# Shaping a minibinder against ribosomal protein uL11

The target is uL11, a protein of the large ribosomal subunit, from Brachyspira hyodysenteriae.

Target sequence: MAKKVVGIVKVRIPGGEATPAPPLGPALGQKQIQIAAFVKDFNAKTSKMKGQLLNTYITVYEDKTYTFVTKGTSTSTLIKKKLGIEKGSGEPNKTKVATINQKQLEEIAQEKMAYMSANDIEAAKKIVAGTARAMGIKVE

The site spans a group of strands, a neighboring set of helices and the loops between them. Facing it is a helical minibinder of 79 residues.

Starting binder: DEELMEELEINIEMGEMLVIKLLSGSKVSKVDLDNLEETLKTIFRLLKELGIKKDSDEYIEGMVIQKYYDELKEEYENQ

Every structure here is computed, and every verdict on binding comes from a predicted interface score, not a measurement. Each design is built on the best so far, called the working design, and compared with it. Changes are always to the binder.

## The first helix and its flanking contacts

Ile10→Lys replaces a side chain resting on target Tyr57 and Lys71. The change is predicted to impair binding. The lysine finds no steady contact, and binder Glu6 stops packing against target Lys71. A nonpolar surface probably suits this spot better than another positive charge.

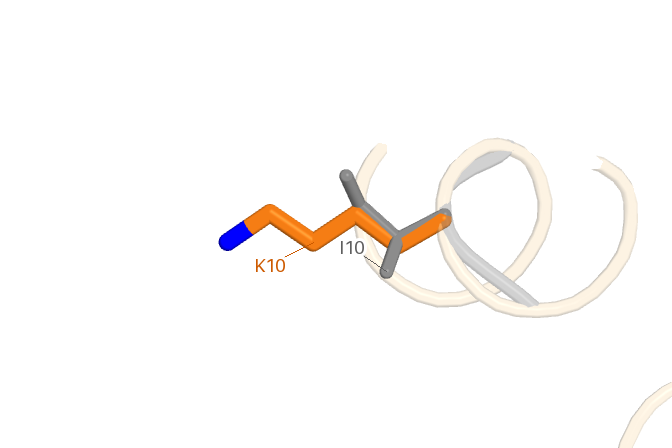
Ile10→Lys, with the old side chain gray and the new one orange; target residues, blue in these close-ups, are too distant to appear here. These views use one predicted model apiece and draw its polar contacts as dashes; the text follows the consensus of the predictions, so the two can differ.

Glu6→Asp/Ser24→Asn/Val31→Asp/Val64→Arg alters four contacts. Glu6 hydrogen-bonds to target Asn55 and Ser24 to target Asp120, while Val31 touches target Ala2 and Lys3, and Val64 target Gly130. The design scores far below the working design. Asn24 loses the hydrogen bond, but Asp6 gains a salt bridge to target Lys71 and Arg64 reaches more of the target's helix. Added contacts evidently guarantee little, and no single culprit emerges.

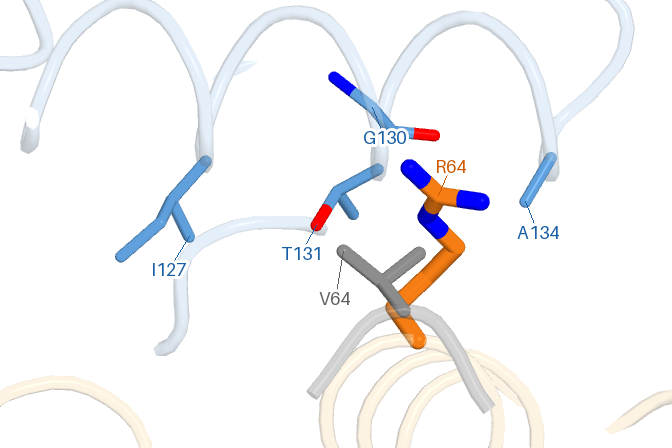
Val64→Arg beside target Ile127, Gly130, Thr131 and Ala134.

Next comes Glu13→Asp/Leu23→Val/Val31→Gln/Glu61→Lys. Glu13 bonds to the target's Gly72 backbone, Leu23 leans on target Lys126, Val31 meets the target's N-terminus, and Glu61 bonds to target Thr75 and Ser76. This design ranks far worse, with no reliable placement on the target. Lysine cannot accept hydrogen bonds as Glu61 can, which is one possible cause among several.

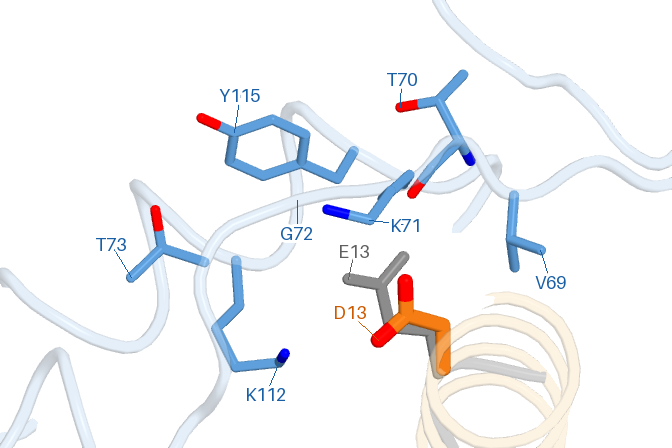
Glu13→Asp, overlaid on the earlier pose, near target Val69, Lys71, Gly72 and Lys112.

Met17→Asn swaps out a residue lying against target Thr67, Val69 and Met116. It is predicted to improve binding and becomes the working design. Asparagine still touches the latter two, and adds hydrogen bonds to target Ser117 and the backbones of target Phe68 and Ala118. Its short amide seems to satisfy polar groups that methionine leaves unpaired.

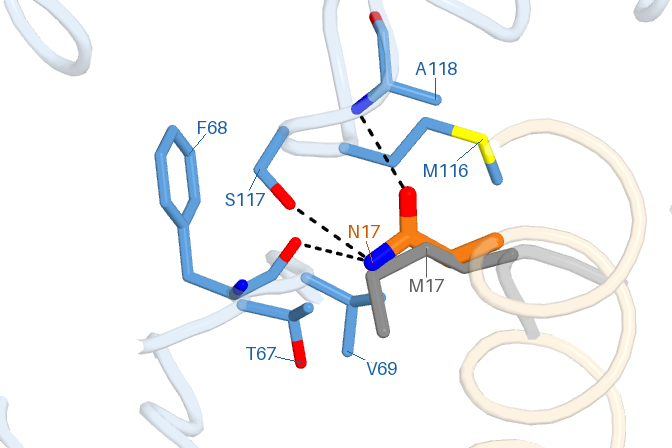
Met17→Asn among target Thr67, Phe68, Val69, Met116, Ser117 and Ala118.

## The middle and edges of the interface

In Lys21→Glu/Asp55→Thr/Val64→Tyr, the first two residues only graze target Thr67 and Gly90, respectively, while Val64 sits on target Gly130 and Thr131. The result is inferior by the score. Tyr64 keeps only the glycine contact, and Asn17 loses its bond to target Phe68. The ring may fit poorly against this helix, though it is not tested alone.

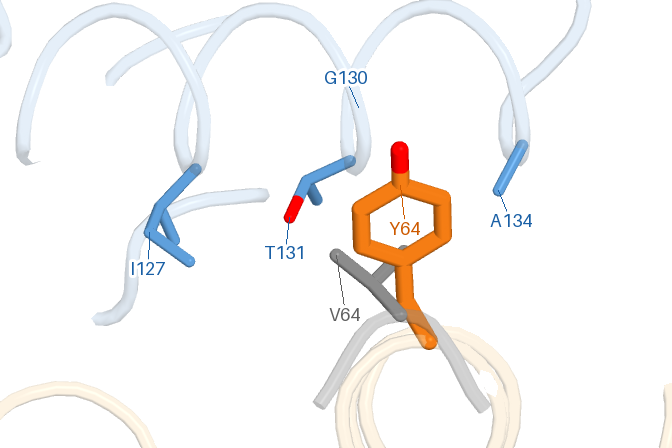
Val64→Tyr facing target Ile127, Gly130, Thr131 and Ala134.

Glu13→Arg/Leu18→Met/Asp32→Glu involves one well-engaged residue: Glu13 touches target Val69 and bonds to the target's Gly72 backbone. Leu18 brushes target Tyr61, and Asp32 has no steady partner. The design scores above the working design and replaces it.

Arg13 hydrogen-bonds to the backbones of target Thr70, Gly72 and Thr73 and lies against target Tyr115 and Met116. Arginine can donate to several carbonyls at once, which may outweigh the nearby positive charge of target Lys112. Met18 and Glu32 make no steady contact, so Arg13 is the likeliest contributor, though unproven. Elsewhere, Asn35 gains a bond to the target's Lys3 backbone, and Glu6 takes over from Glu9 in the salt bridge to target Lys71.

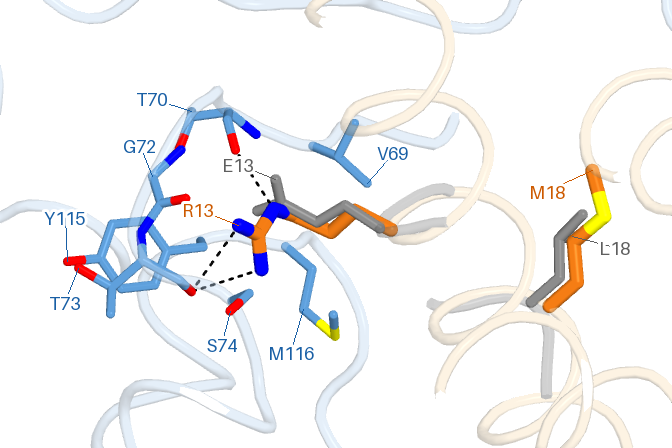
Glu13→Arg and Leu18→Met, with target Val69, Thr70, Gly72, Thr73, Tyr115 and Met116.

Ser26→Pro changes a loop residue with no steady target contact. The design ranks about the same and is not kept. Proline also stays clear of the target, and the loop apparently tolerates its rigidity.

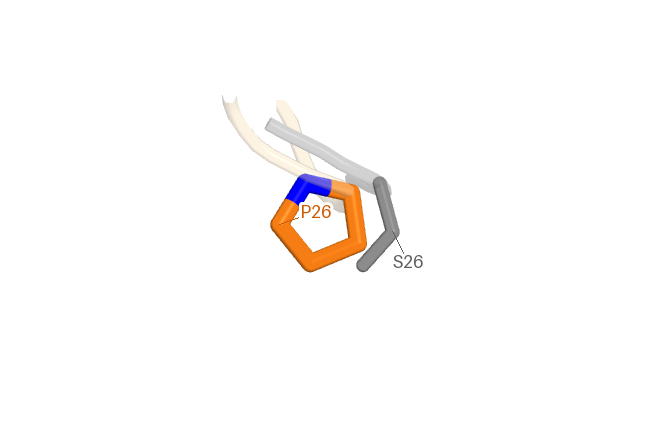
Ser26→Pro, with no target residue close enough to draw.

## Charged contacts along the binding face

Glu6→Gly/Glu16→Asn/Lys21→Asn removes three charges. Glu6 pairs with target Lys71 and bonds to target Tyr57, Glu16 pairs with target Lys112 and bonds to target Thr75, and Lys21 has no steady partner. Predicted binding is essentially unchanged, and the working design stays. Asn16 still rests on target Lys112 and Ile127, while Gly6 and Asn21 only skim the surface. Neither salt bridge appears indispensable.

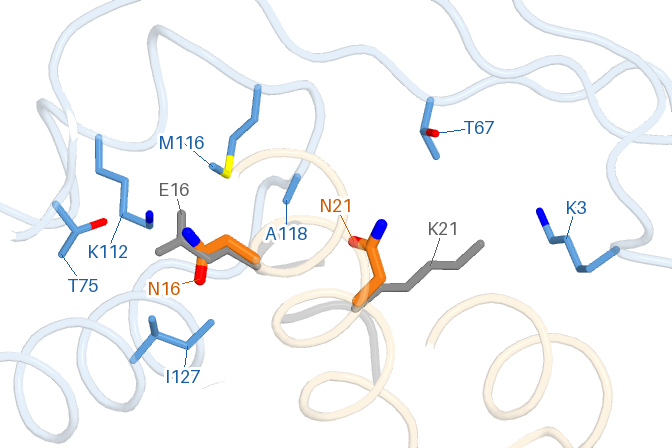
Glu16→Asn and Lys21→Asn near target Thr67, Thr75, Lys112, Ala118 and Ile127.

Glu6→Lys/Glu16→Lys/Ile20→Val/Leu23→Trp reverses the charges in those same two bridges. It also alters Ile20, nestled among target Ala118, Ala123, Ala124 and Ile127, and Leu23, which touches target Ala123. The combination is expected to hurt binding greatly, and no dependable pose emerges. Lysines facing target lysines are a plausible cause, although the nonpolar fit may also suffer.

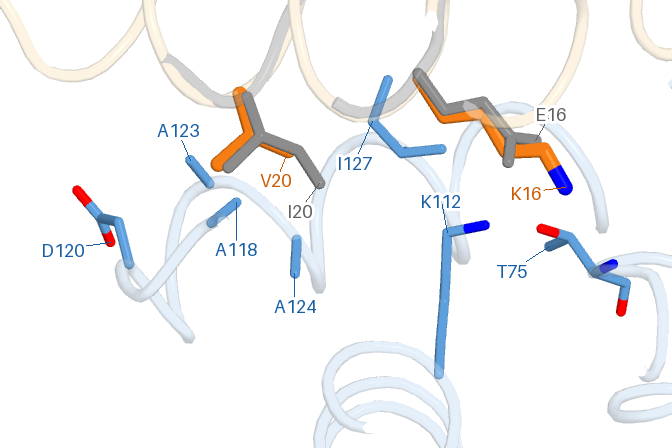
Ile20→Val and Glu16→Lys, overlaid on the earlier pose, with target Lys112, Ala123, Ala124 and Ile127.

Lys21→Val/Val31→Ala/Asn35→Lys/Asp57→His spans all three helices. Lys21 is free, Val31 and Asn35 meet the target's N-terminus, and Asp57 forms a salt bridge with target Lys80. The design is far inferior by the score. His57 keeps only a hydrogen bond in place of that bridge, and Ala31 and Lys35 both lose target Lys3. Asn17 also releases target Ser117, so several losses may add up.

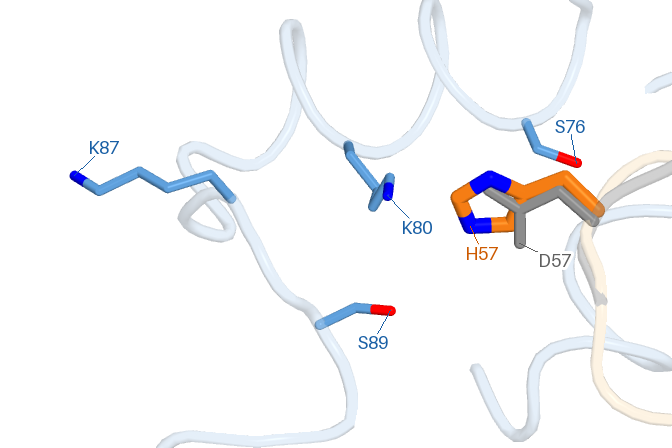
Asp57→His near target Ser76 and Lys80.

With Glu9→Val/Lys21→Glu/Glu61→Tyr, the main contact at stake is Glu61's bonding to target Thr75 and Ser76; Glu9 just grazes target Lys71 and Lys21 is unengaged. The design ranks much worse. Tyr61 bonds to target Ser74 and Ser76, but Arg13 loses two backbone bonds. The bulky ring may disturb the loop both residues share.

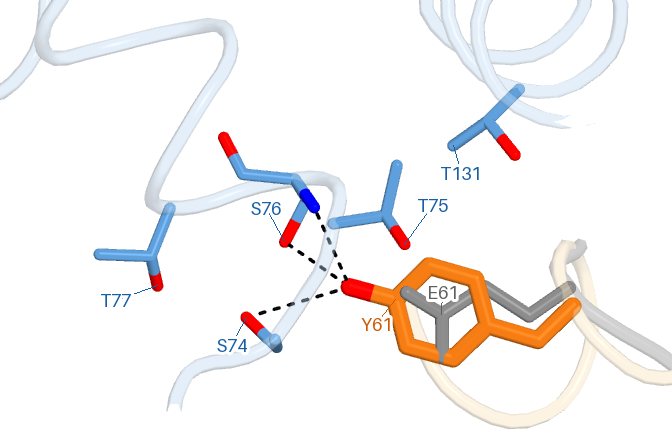
Glu61→Tyr among target Ser74, Thr75, Ser76 and Thr131.

Glu6→Arg/Leu23→Tyr/Val31→Ile replaces the partners of target Lys71, Ala123 and the N-terminus, respectively. It scores below the working design. Tyr23 shifts to target Lys126 and Ile31 to target Lys3 and Lys4. Arg6 loses the salt bridge, and Arg13 loses all three backbone bonds, suggesting an unsettled first helix.

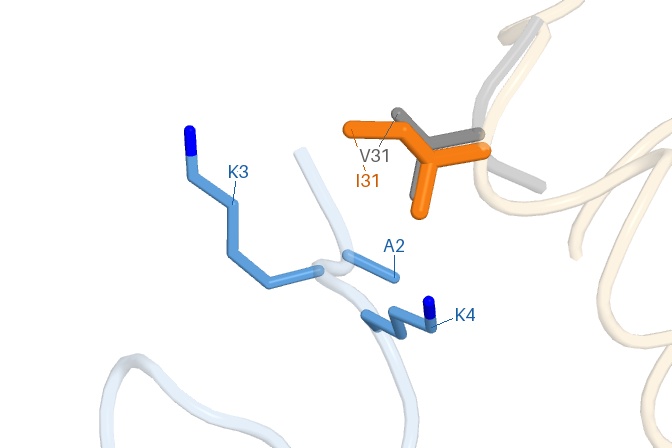
Val31→Ile beside target Ala2, Lys3 and Lys4.

Glu16→Lys, made alone, changes the residue that engages target Thr75, Lys112 and Ile127. It is predicted to impair binding severely, leaving no trustworthy pose. Since a design with neutral asparagine here holds its ground, repulsion from target Lys112 is a better explanation than the missing salt bridge.

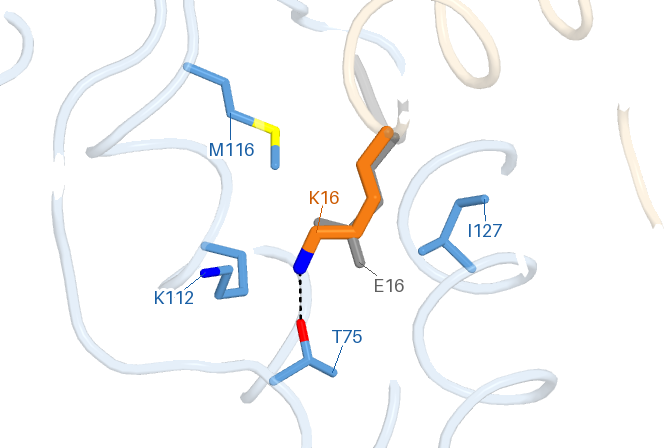
Glu16→Lys with target Thr75, Lys112, Met116 and Ile127.

## The target's helices and N-terminus

Val64→Gln revisits the contact with target Gly130 and Thr131. The design scores level with the working design and is set aside. Glutamine adds a bond to the glycine's backbone and reaches target Ala134, while binder Tyr68 stops packing on target Lys126. The gain and loss may cancel.

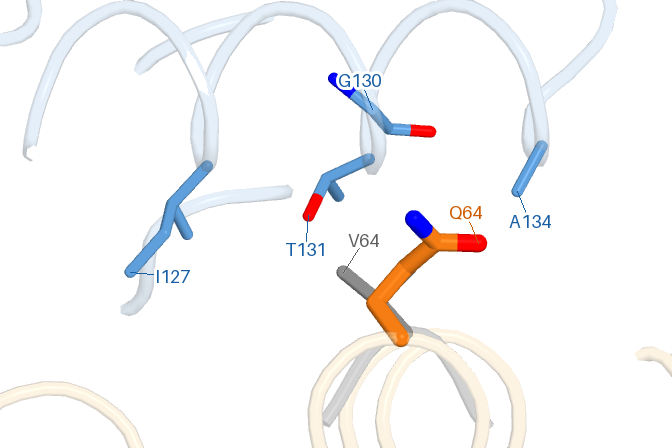
Val64→Gln against target Gly130, Thr131 and Ala134.

Ile10→Phe/Glu16→Met/Ile20→Thr/Glu61→Asp alters the contacts with target Tyr57, Lys112, Ala124 and Ser76, respectively. It ranks far worse, and the model cannot place it with confidence. Threonine brings polarity to a nonpolar patch and aspartate has less reach than glutamate, but the causes cannot be separated.

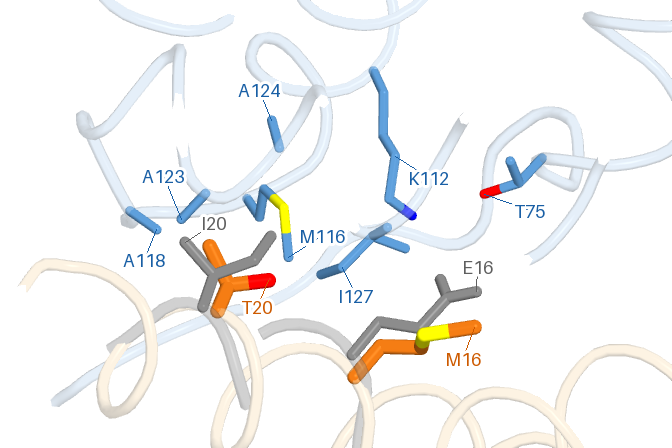
Ile20→Thr and Glu16→Met near target Thr75, Lys112, Ala123, Ala124 and Ile127.

Asn35→Ala trims the side chain bonded to the target's Lys3 backbone. The change is expected to hurt binding. Alanine merely brushes target Val5 and Tyr61, so this peripheral hydrogen bond appears to matter.

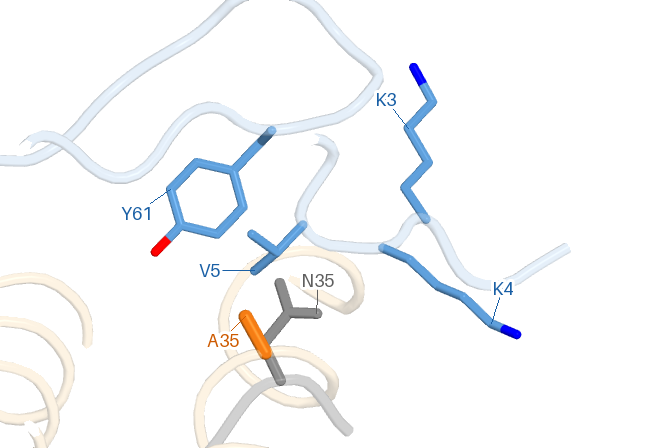
Asn35→Ala with target Lys3, Lys4, Val5 and Tyr61.

In Asn17→Asp/Leu23→Trp/Asn35→Thr/Asp55→Glu, Asn17 starts out bonded to target Ser117 and Ala118, and Asn35 to target Lys3. Leu23 touches target Ala123, and Asp55 target Pro92. The design scores far below the working design. Trp23 covers more surface, but Asp17 loses the serine bond, and Thr35 and Glu55 make no steady contact. Given the alanine result, position 35 probably explains part of the drop.

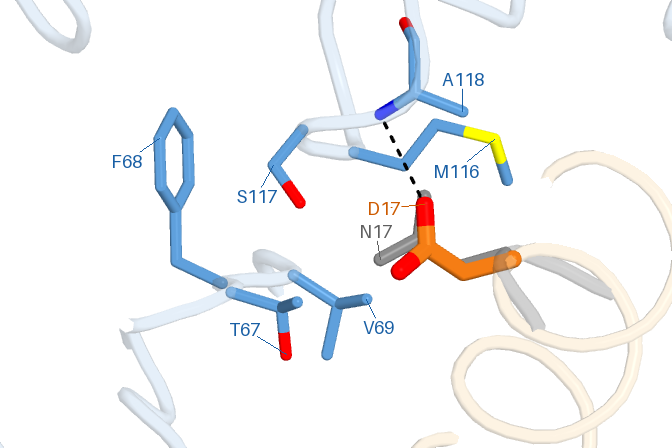
Asn17→Asp near target Val69, Met116, Ser117 and Ala118.

Glu2→Lys/Ser29→Glu/Tyr68→Phe/Glu75→Lys changes three residues without steady target contacts, along with Tyr68, which lies on target Lys126 and Ile127 and bonds to the lysine's backbone. The result is superior by the score and becomes the working design. Phe68 keeps the packing without the hydrogen bond, and the other three remain unengaged. The hydroxyl seems dispensable, but the contacts do not explain the gain.

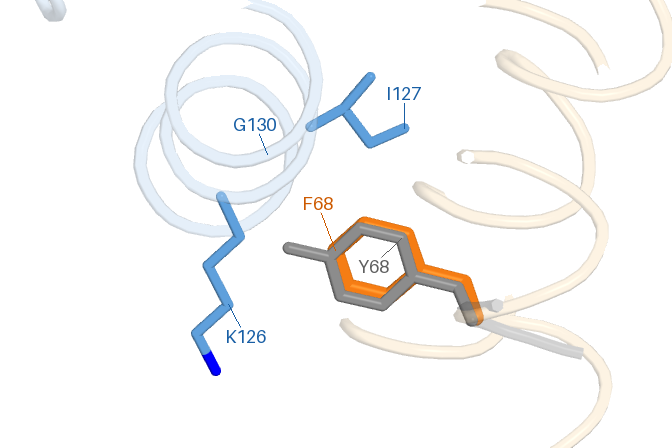
Tyr68→Phe against target Lys126, Ile127 and Gly130.

## The assembled interface

The best design overall carries Glu2→Lys/Glu13→Arg/Met17→Asn/Leu18→Met/Ser29→Glu/Asp32→Glu/Tyr68→Phe/Glu75→Lys. It ranks far better than the start, and its interface is predicted with confidence.

Final binder: DKELMEELEINIRMGENMVIKLLSGSKVEKVELDNLEETLKTIFRLLKELGIKKDSDEYIEGMVIQKFYDELKEKYENQ

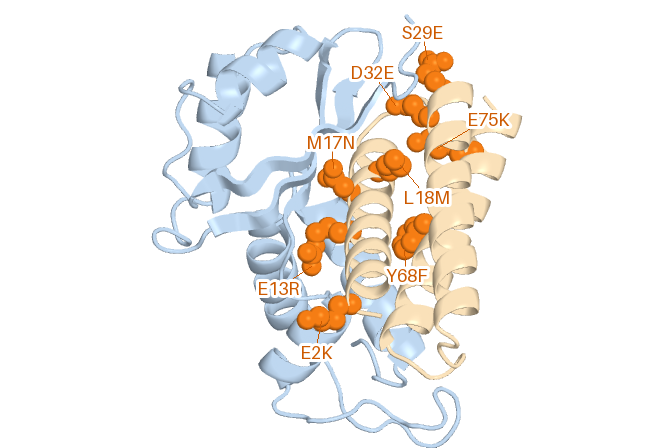
The final complex, with the target pale blue, the binder pale orange and side chains that differ from the start as orange spheres.

## What this target wants

The predictions favor side chains that hydrogen-bond to the target's backbone. Asparagine at binder positions 17 and 35 has support from single changes. Arginine at 13, reaching target Thr70, Gly72 and Thr73, comes from a combined change. Glu61 holds target Thr75 and Ser76, and Asp57 pairs with target Lys80; designs replacing either rank far worse, though always with other changes present.

Around these, the models favor nonpolar packing: Ile10 and Met14 on the target's strands, and Ile20, Leu23 and Phe68 on the helix bearing target Ala123 to Ile127. Position 64 accepts valine or glutamine.

The clearest things to avoid are lysine at 10, lysine at 16 and alanine at 35. Positions 6 and 16, which face target lysines, appear to tolerate acidic or small neutral residues better than positive ones. Designs with large aromatic rings at 23, 61 or 64 also score lower, although none isolates the ring's effect.